Student: Which surface of the target does the binder cover?

Tutor: A mostly helical patch on terminase from Kocuria rosea, where nonpolar and charged side chains lie close together. Every structure and binding outcome here is a prediction, with no measurement behind it.

Student: The target sequence is: MPELKDAAQETAHEKRRAPRGLGDDGRKLWSSIVKDFELTESEAVILEEAARCRDRIKQLRTVVDAEGVTVMSPQGVKAHPALVEERNQRKLVGQLLASMRLPDLEDEQGTNSRGFYRPRAV

The starting binder, a 71-residue minibinder, is: DEDERFRRLAEEIERDFARLRERAPALAAAGDPERARIVAAMIRMYERYRDGRNPRRMKLIRYLIEIILDL

The predicted pose of the binder on its target:
Amino acid sequence: MPELKDAAQETAHEKRRAPRGLGDDGRKLWSSIVKDFELTESEAVILEEAARCRDRIKQLRTVVDAEGVTVMSPQGVKAHPALVEERNQRKLVGQLLASMRLPDLEDEQGTNSRGFYRPRAV
Amino acid sequence: DEDERFRRLAEEIERDFARLRERAPALAAAGDPERARIVAAMIRMYERYRDGRNPRRMKLIRYLIEIILDL
Repeated sequence: MPELKDAAQETAHEKRRAPRGLGDDGRKLWSSIVKDFELTESEAVILEEAARCRDRIKQLRTVVDAEGVTVMSPQGVKAHPALVEERNQRKLVGQLLASMRLPDLEDEQGTNSRGFYRPRAV
Repeated sequence: DEDERFRRLAEEIERDFARLRERAPALAAAGDPERARIVAAMIRMYERYRDGRNPRRMKLIRYLIEIILDL
């Protein structure tokens, strides 16, 4: 049998591979979390989204650096659209990272989860 | 002893987190009260994992709060 799979099996204990297409900032966020933390599948999906937002923030920052923080419009001087979107993306990163623990973020109610599981002797 | 090992690890995490916990609501609320609510909820989650003796998740939440405060 081919021995190529033995090396992959030895290193595959729950380290997740970085999503394709991440730039430097997205990959840095991804790596900083998965290096030390095991994530569920849903948490990994959320982290990928946050990592892509980090790269988008960098792209938007590059546009603002080149064009300045304002533009002229028919209504006068306004904030550059890329600056406004950068702020929105930074807020989205915070919301995404906080949602990586979704079951506990929705624990504001006093009711049980969706169904009732009863152990035997109930 | 596993109980003593958890206590030592939790004390290290708590020491690192205490300073961040103290300043995090104010830093998060600067210009954005929604961020302050998110950080407060994450601190409650940290406490739940501490009560459940889960130091890996305690560390994760600390890191996430730190990242959010740097946004």

Each trial is compared with the incumbent, the best design so far. The first mutation is A41Q, in the binder's second helix. In which direction does it push binding?

Tutor: The starting design has no reliable pose, so A41 has no contacts to go by. The predicted direction is upward, and A41Q is kept. A pose emerges with Q41 grazing the target's L102, though so light a touch hardly explains the gain.

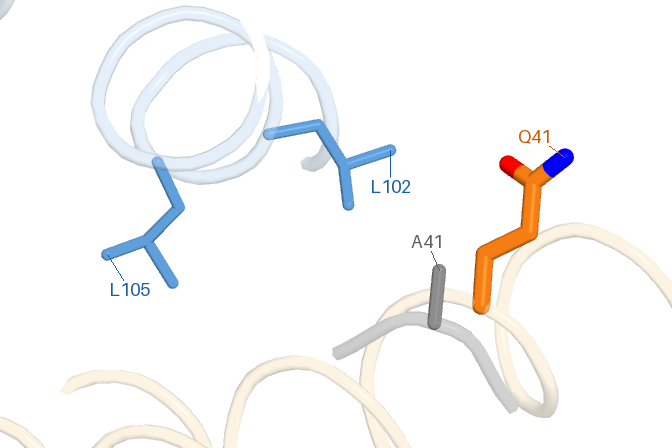
A41Q near the target's L102 and L105, with the old side chain gray, the new one orange and target residues blue, as in all close-ups. In every panel, a dashed line is a polar contact in that particular model; the discussion ignores those that don't recur across predictions.

Student: Could Y49W+I61D give the binder a tighter hold?

Tutor: Y49, in helix 2, rests on the target's R101 and L105, and I61, in helix 3, also meets R101. The predicted hold is looser, with no dependable pose. Tryptophan may be too bulky, or aspartate may be a poor substitute for nonpolar packing; the pair leaves this open.

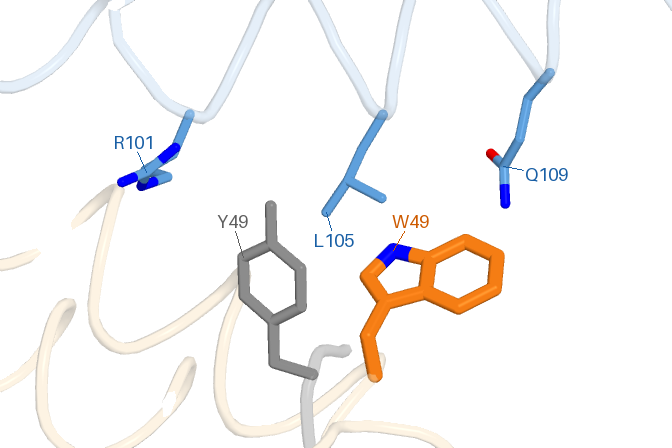
Y49W, laid onto the earlier design's pose, with the target's R101, L105 and Q109.

Student: Is I38N bad news for binding?

Tutor: I38, in helix 2, lies against the target's G94 and Q95. Yes, the prediction is bad news, and the binder has no clear placement. Glycine leaves the target's helix exposed, and isoleucine probably covers it better than polar asparagine can.

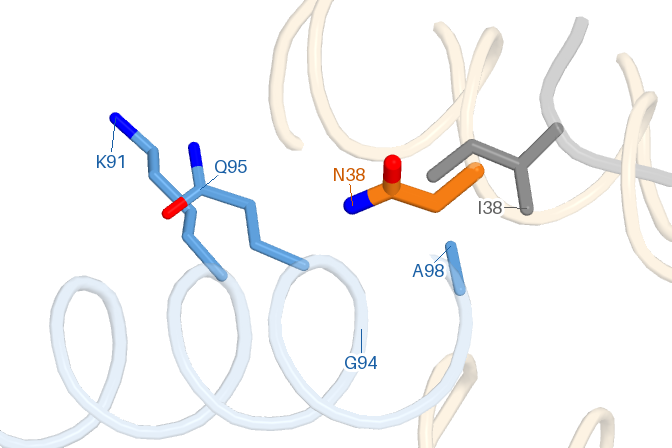
I38N with the target's K91, G94, Q95 and A98.

Student: With I68F, does the binder become less sticky?

Tutor: I68, in helix 3, sits on the target's G94 and L97. Yes, it is predicted to be much less sticky, with no trustworthy pose. Phenylalanine is also nonpolar, so the likely problem is fitting its shape against the target's helix.

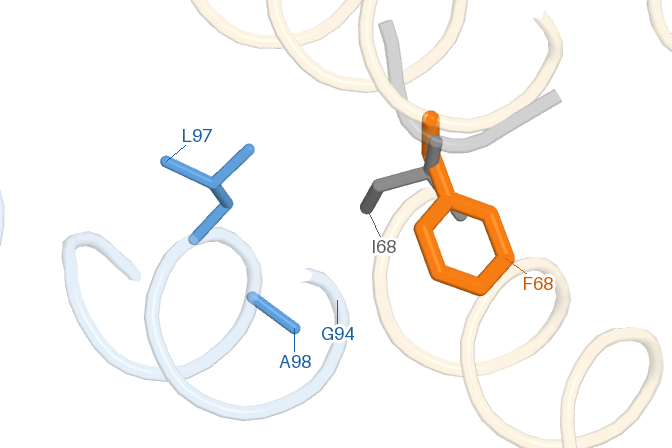
I68F, laid onto the earlier design's pose, with the target's G94, L97 and A98.

Student: Is the effect of A40D on affinity positive, negative or null?

Tutor: A40, in helix 2, has no lasting contact with the target. The computed effect is positive, so A40D joins A41Q in the incumbent. D40 also stays clear of the target, and the contacts offer no explanation. Aspartate might help indirectly by offsetting the binder's nearby arginines.

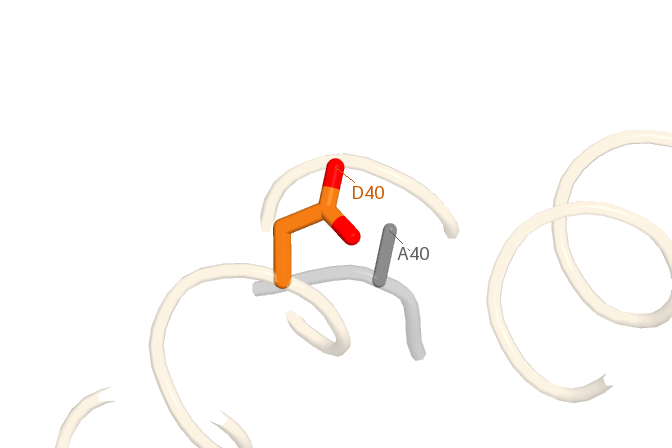
A40D, with no target residue close enough to draw.

Student: After M42I+R48L+L60V+I67K, how well does the binder bind?

Tutor: In helix 2, M42 touches the target's A98 and R48 its L105. In helix 3, L60 touches the target's F37 and I67 its L97. The variant is expected to bind far less well, and no convincing pose remains. Shortening L60 or putting a charge against L97 could each spoil nonpolar packing, but no single mutation can be blamed.

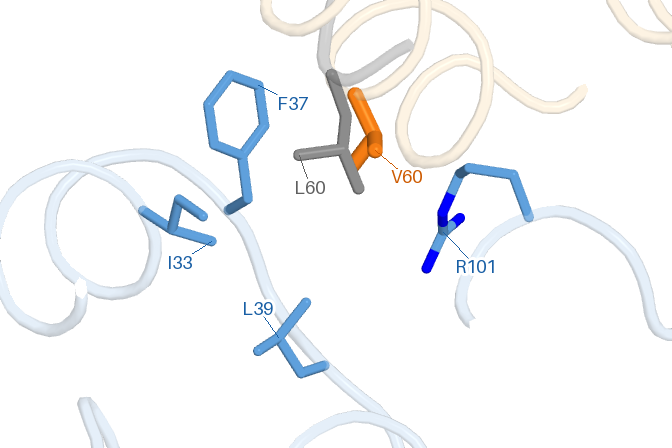
L60V, laid onto the earlier design's pose, with the target's I33, F37, L39 and R101.

Student: Which way does R5E+R44E+M45A+Y63K push binding?

Tutor: R5, in helix 1, makes no steady contact. In helix 2, R44 brushes the target's F116, and M45 lies on its R101 and L102. Y63, in helix 3, hydrogen-bonds to the target's S32 and leans on S32, I33 and F37. Predicted binding goes upward, and all four are carried forward.

Neither glutamate holds a target contact, A45 still meets R101, and K63 lies along S32 and F37. Elsewhere, the binder's R57 gains a hydrogen bond to the target's M100 backbone, L64 reaches M100, and I67 reaches the target's L29. Trimming bulky side chains may let helix 3 settle better, though the credit belongs to the set.

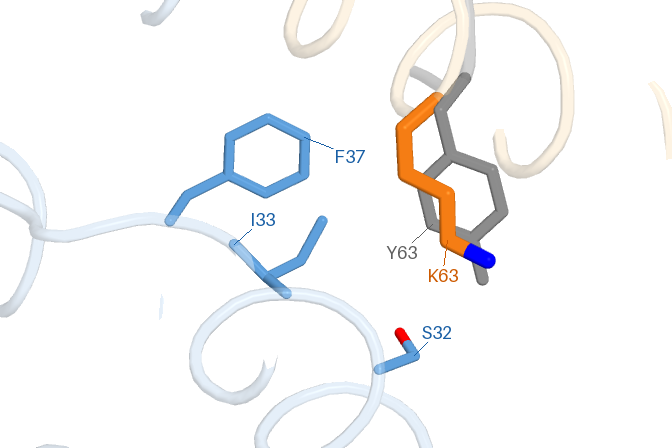
Y63K with the target's S32, I33 and F37.

Student: Could Q41K+I68L tighten the hold?

Tutor: Q41 now skims the target's R101, while I68 rests on its L97. No, the modelled hold is far looser. K41 has no steady contact, L68 moves to the target's G94, and the pose shifts. The binder's R48 picks up the target's L105, but I38 loses Q95, A45 loses R101, and R57 loses its bond to M100. Charge repulsion near R101 or the altered shape at 68 could be responsible.

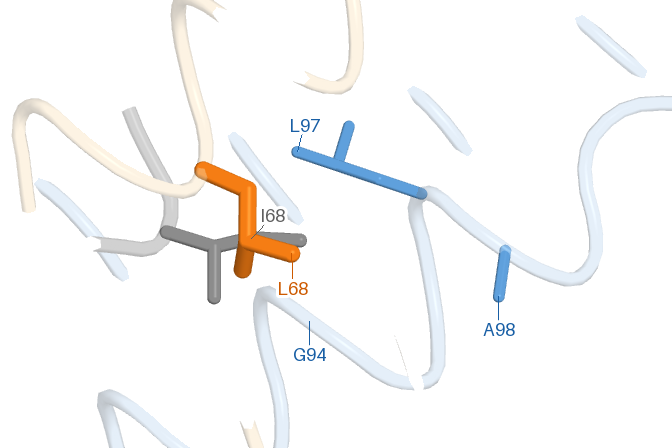
I68L with the target's G94, L97 and A98.

Student: Is R57Y+I67Y bad news?

Tutor: R57, in helix 3, forms a salt bridge with the target's E43 and hydrogen-bonds to its backbone at M100 and L102. I67 nestles among the target's L29, I33 and L97. Yes, the prediction is very bad news, with no credible pose. Tyrosine cannot supply arginine's charge at 57 and may crowd the nonpolar cluster at 67. Either could suffice.

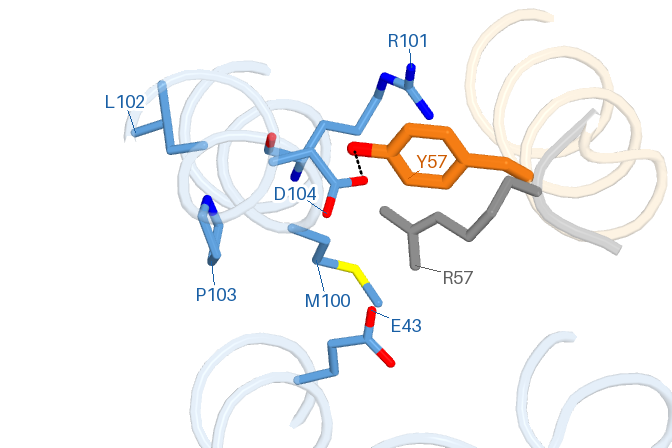
R57Y with the target's E43 and M100 through D104.

Student: Does I68L by itself make the binder less sticky?

Tutor: The incumbent's I68 sits against the target's L97. Yes, the model makes it much less sticky. L68 again moves to G94 and the pose shifts. The binder's R57 gains a salt bridge to the target's D104 but loses its bond to M100, and M42 leaves the target's R101. So I68L does harm without Q41K. Since phenylalanine also fares badly, this spot seems to need isoleucine's shape, branched close to the backbone.

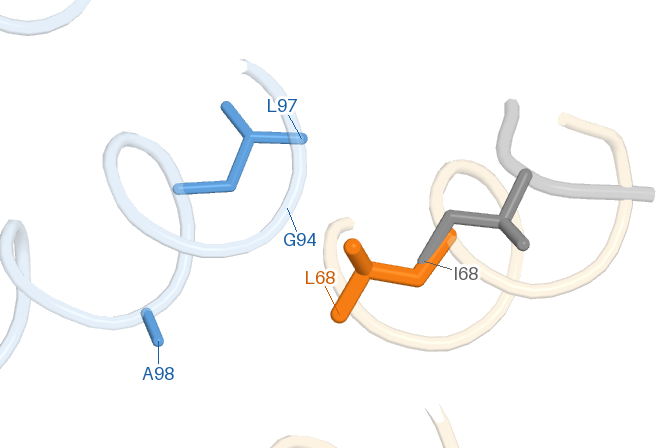
I68L with the target's G94, L97 and A98.

Student: Is the effect of R56D+L71A positive, negative or null?

Tutor: R56, in helix 3, lightly touches the target's F37 and E38. L71, at the binder's tip, covers the target's V93 and hydrogen-bonds through its backbone to R90. The predicted effect is strongly negative. A71 keeps that bond but loses V93, D56 only grazes F37, and the binder's R57 loses its bond to M100. Lost packing and an acid placed near the target's E38 are both plausible causes.

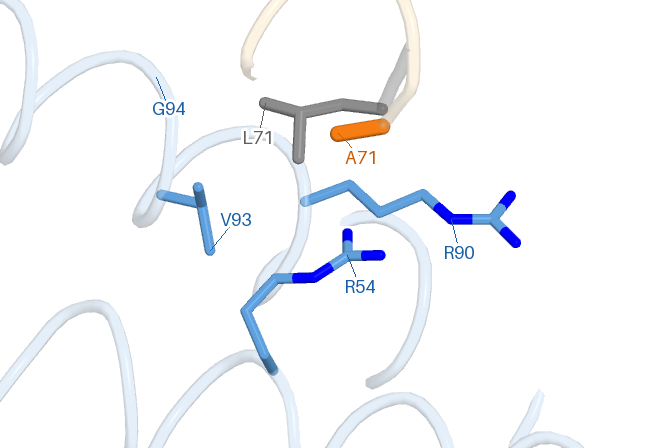
L71A with the target's R54, R90, V93 and G94.

Student: How well does the binder bind after M42A?

Tutor: M42 spans the target's A98 and R101. The prediction is far less well than before. A42 scarcely reaches A98, and the pose shifts. The binder's E34 and I38 find the target's K91, and Y46 bonds to its L97 backbone, but A45 leaves R101 and R57 loses both E43 and M100. Methionine's reach probably helps keep the binder in register, and the new contacts do not compensate.

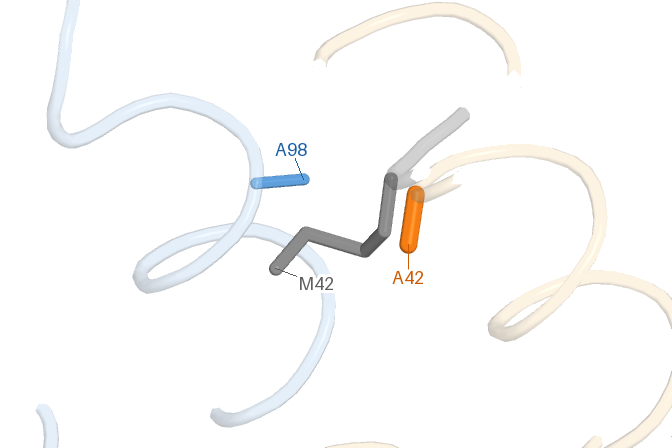
M42A with the target's A98, the old binder laid onto the new pose.

Student: In which direction does I61M+E66Q move binding?

Tutor: Both are in helix 3, where I61 meets the target's R101 and E66 has no regular partner. Upward, by prediction, and both enter the incumbent. M61 stays on R101, Q66 makes no steady contact, and the binder's R48 comes close to R101 despite their like charges. Flexible methionine may follow the hydrocarbon part of R101 better, but its share cannot be separated from that of E66Q.

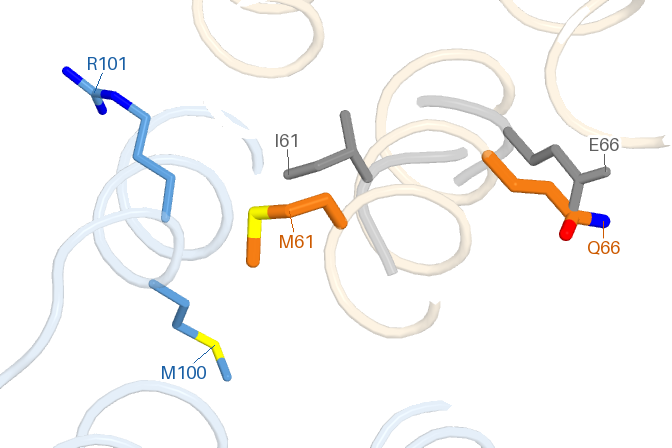
I61M+E66Q, with the target's M100 and R101 drawn.

Student: Could D16E give a tighter hold?

Tutor: D16, in helix 1, is away from the interface. No, the predicted hold stays similar, and the incumbent stands. E16 also has no steady target contact, and a slightly longer acid there presumably changes little.

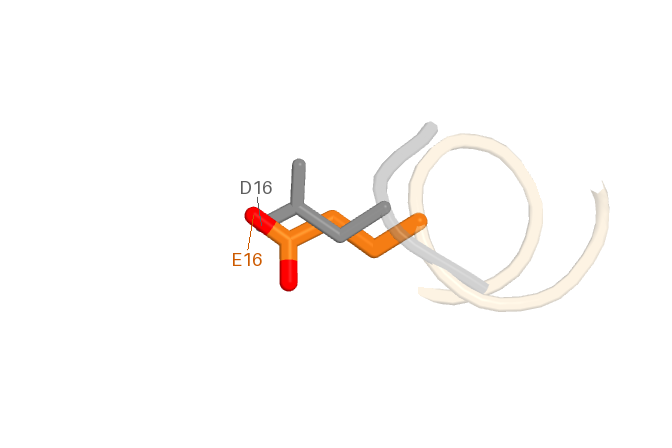
D16E, with no target residue near enough to show.

Student: Is L60K bad news for the binder?

Tutor: L60 presses on the target's F37. Yes, it is very bad news in the prediction, which finds no reliable pose. Leucine suits an aromatic neighbor, whereas lysine probably brings a charge into a spot sheltered from water.

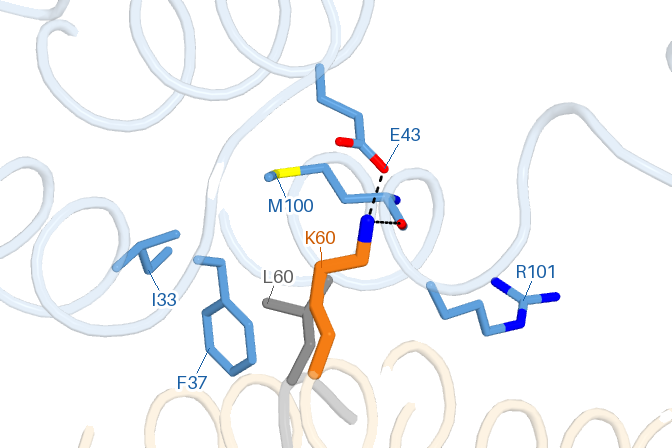
L60K with the target's I33, F37, E43, M100 and R101.

Student: Does K59Q leave the binder less sticky?

Tutor: K59, in helix 3, also lies against the target's F37. Yes, it is computed to be much less sticky. Q59 still touches F37, and the only contact lost is the like-charge approach of the binder's R48 to the target's R101. That does not explain such a drop. Lysine's charge or longer hydrocarbon stem may matter, but this is a guess.

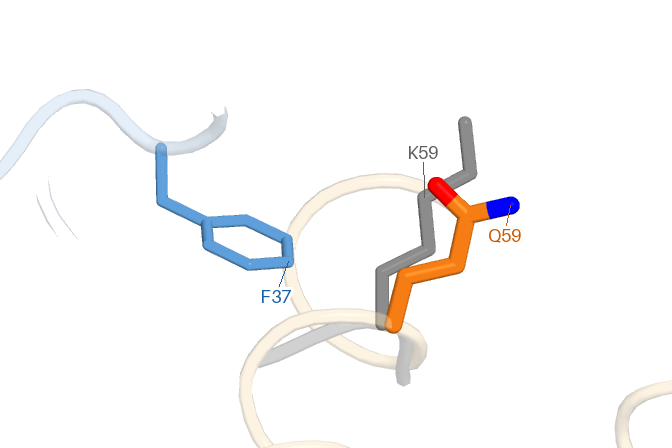
K59Q with the target's F37.

Student: Is the effect of P55L positive, negative or null?

Tutor: P55, at the start of helix 3, has no consistent target contact. The predicted effect is negative. L55 makes none either, so any cause is probably indirect. Proline often suits a helix's first turn, and here it may help position the binder's R57 and L60.

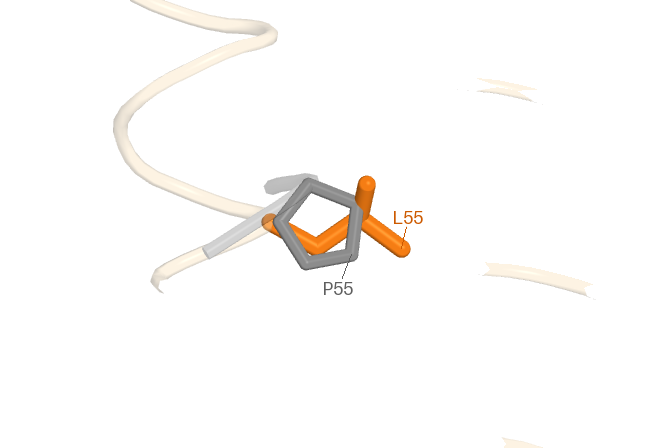
P55L, with no target residue within drawing range.

Student: After M42L+K59Q, how well does the binder bind?

Tutor: M42 lies across the target's A98 and R101, and K59 on its F37. It is expected to bind far less well. L42 keeps only R101, Q59 stays on F37, and the pose shifts. The binder's R48 moves from the target's R101 to L105, R57 pairs with D104, and I68 touches G94. K59Q alone already causes a large predicted loss, so leucine does not rescue it, and its own cost is unclear.

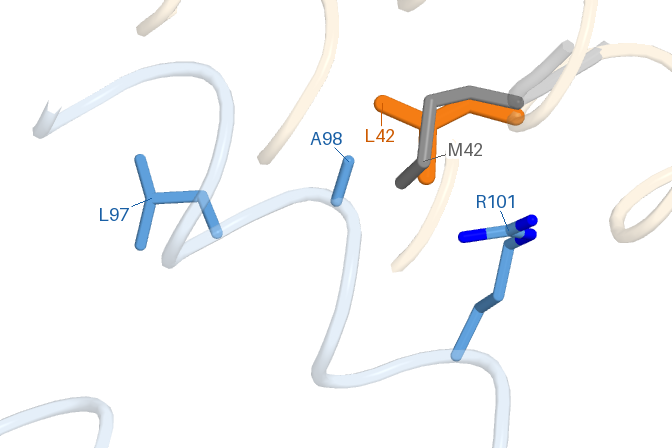
M42L with the target's L97, A98 and R101.

Student: Which design is best overall?

Tutor: The one carrying R5E+A40D+A41Q+R44E+M45A+I61M+Y63K+E66Q. It has a confidently modelled interface and is predicted to bind far better than the start.

Its sequence is: DEDEEFRRLAEEIERDFARLRERAPALAAAGDPERARIVDQMIEAYERYRDGRNPRRMKLMRKLIQIILDL

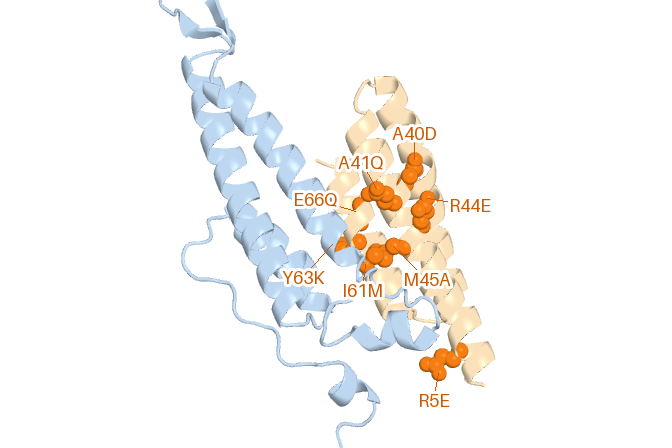
The final complex, with the target pale blue, the binder pale orange and side chains that differ from the start as orange spheres.

Student: What does this target want from a binder?

Tutor: The predictions favor well-fitted nonpolar side chains along helix 3: L60 on the target's F37, L64 on its L97 and M100, I67 among its L29, I33 and L97, I68 on its L97, and L71 on its V93. The binder's K59 and K63 also lie against F37.

Around the target's R101, they favor methionine at binder positions 42 and 61, a small A45, and Y49 bonding to the backbone. The binder's R57 supplies a salt bridge to the target's E43 and a bond to its M100 backbone, which several weaker variants lose. Some of these preferences rest only on combined mutations or modelled contacts.

The predictions argue against lysine at binder position 60, asparagine at 38, alanine at 42, glutamine at 59, leucine at 55, and either leucine or phenylalanine at 68. They favor keeping the shapes that fit, since even one nonpolar side chain replacing another can unseat the binder.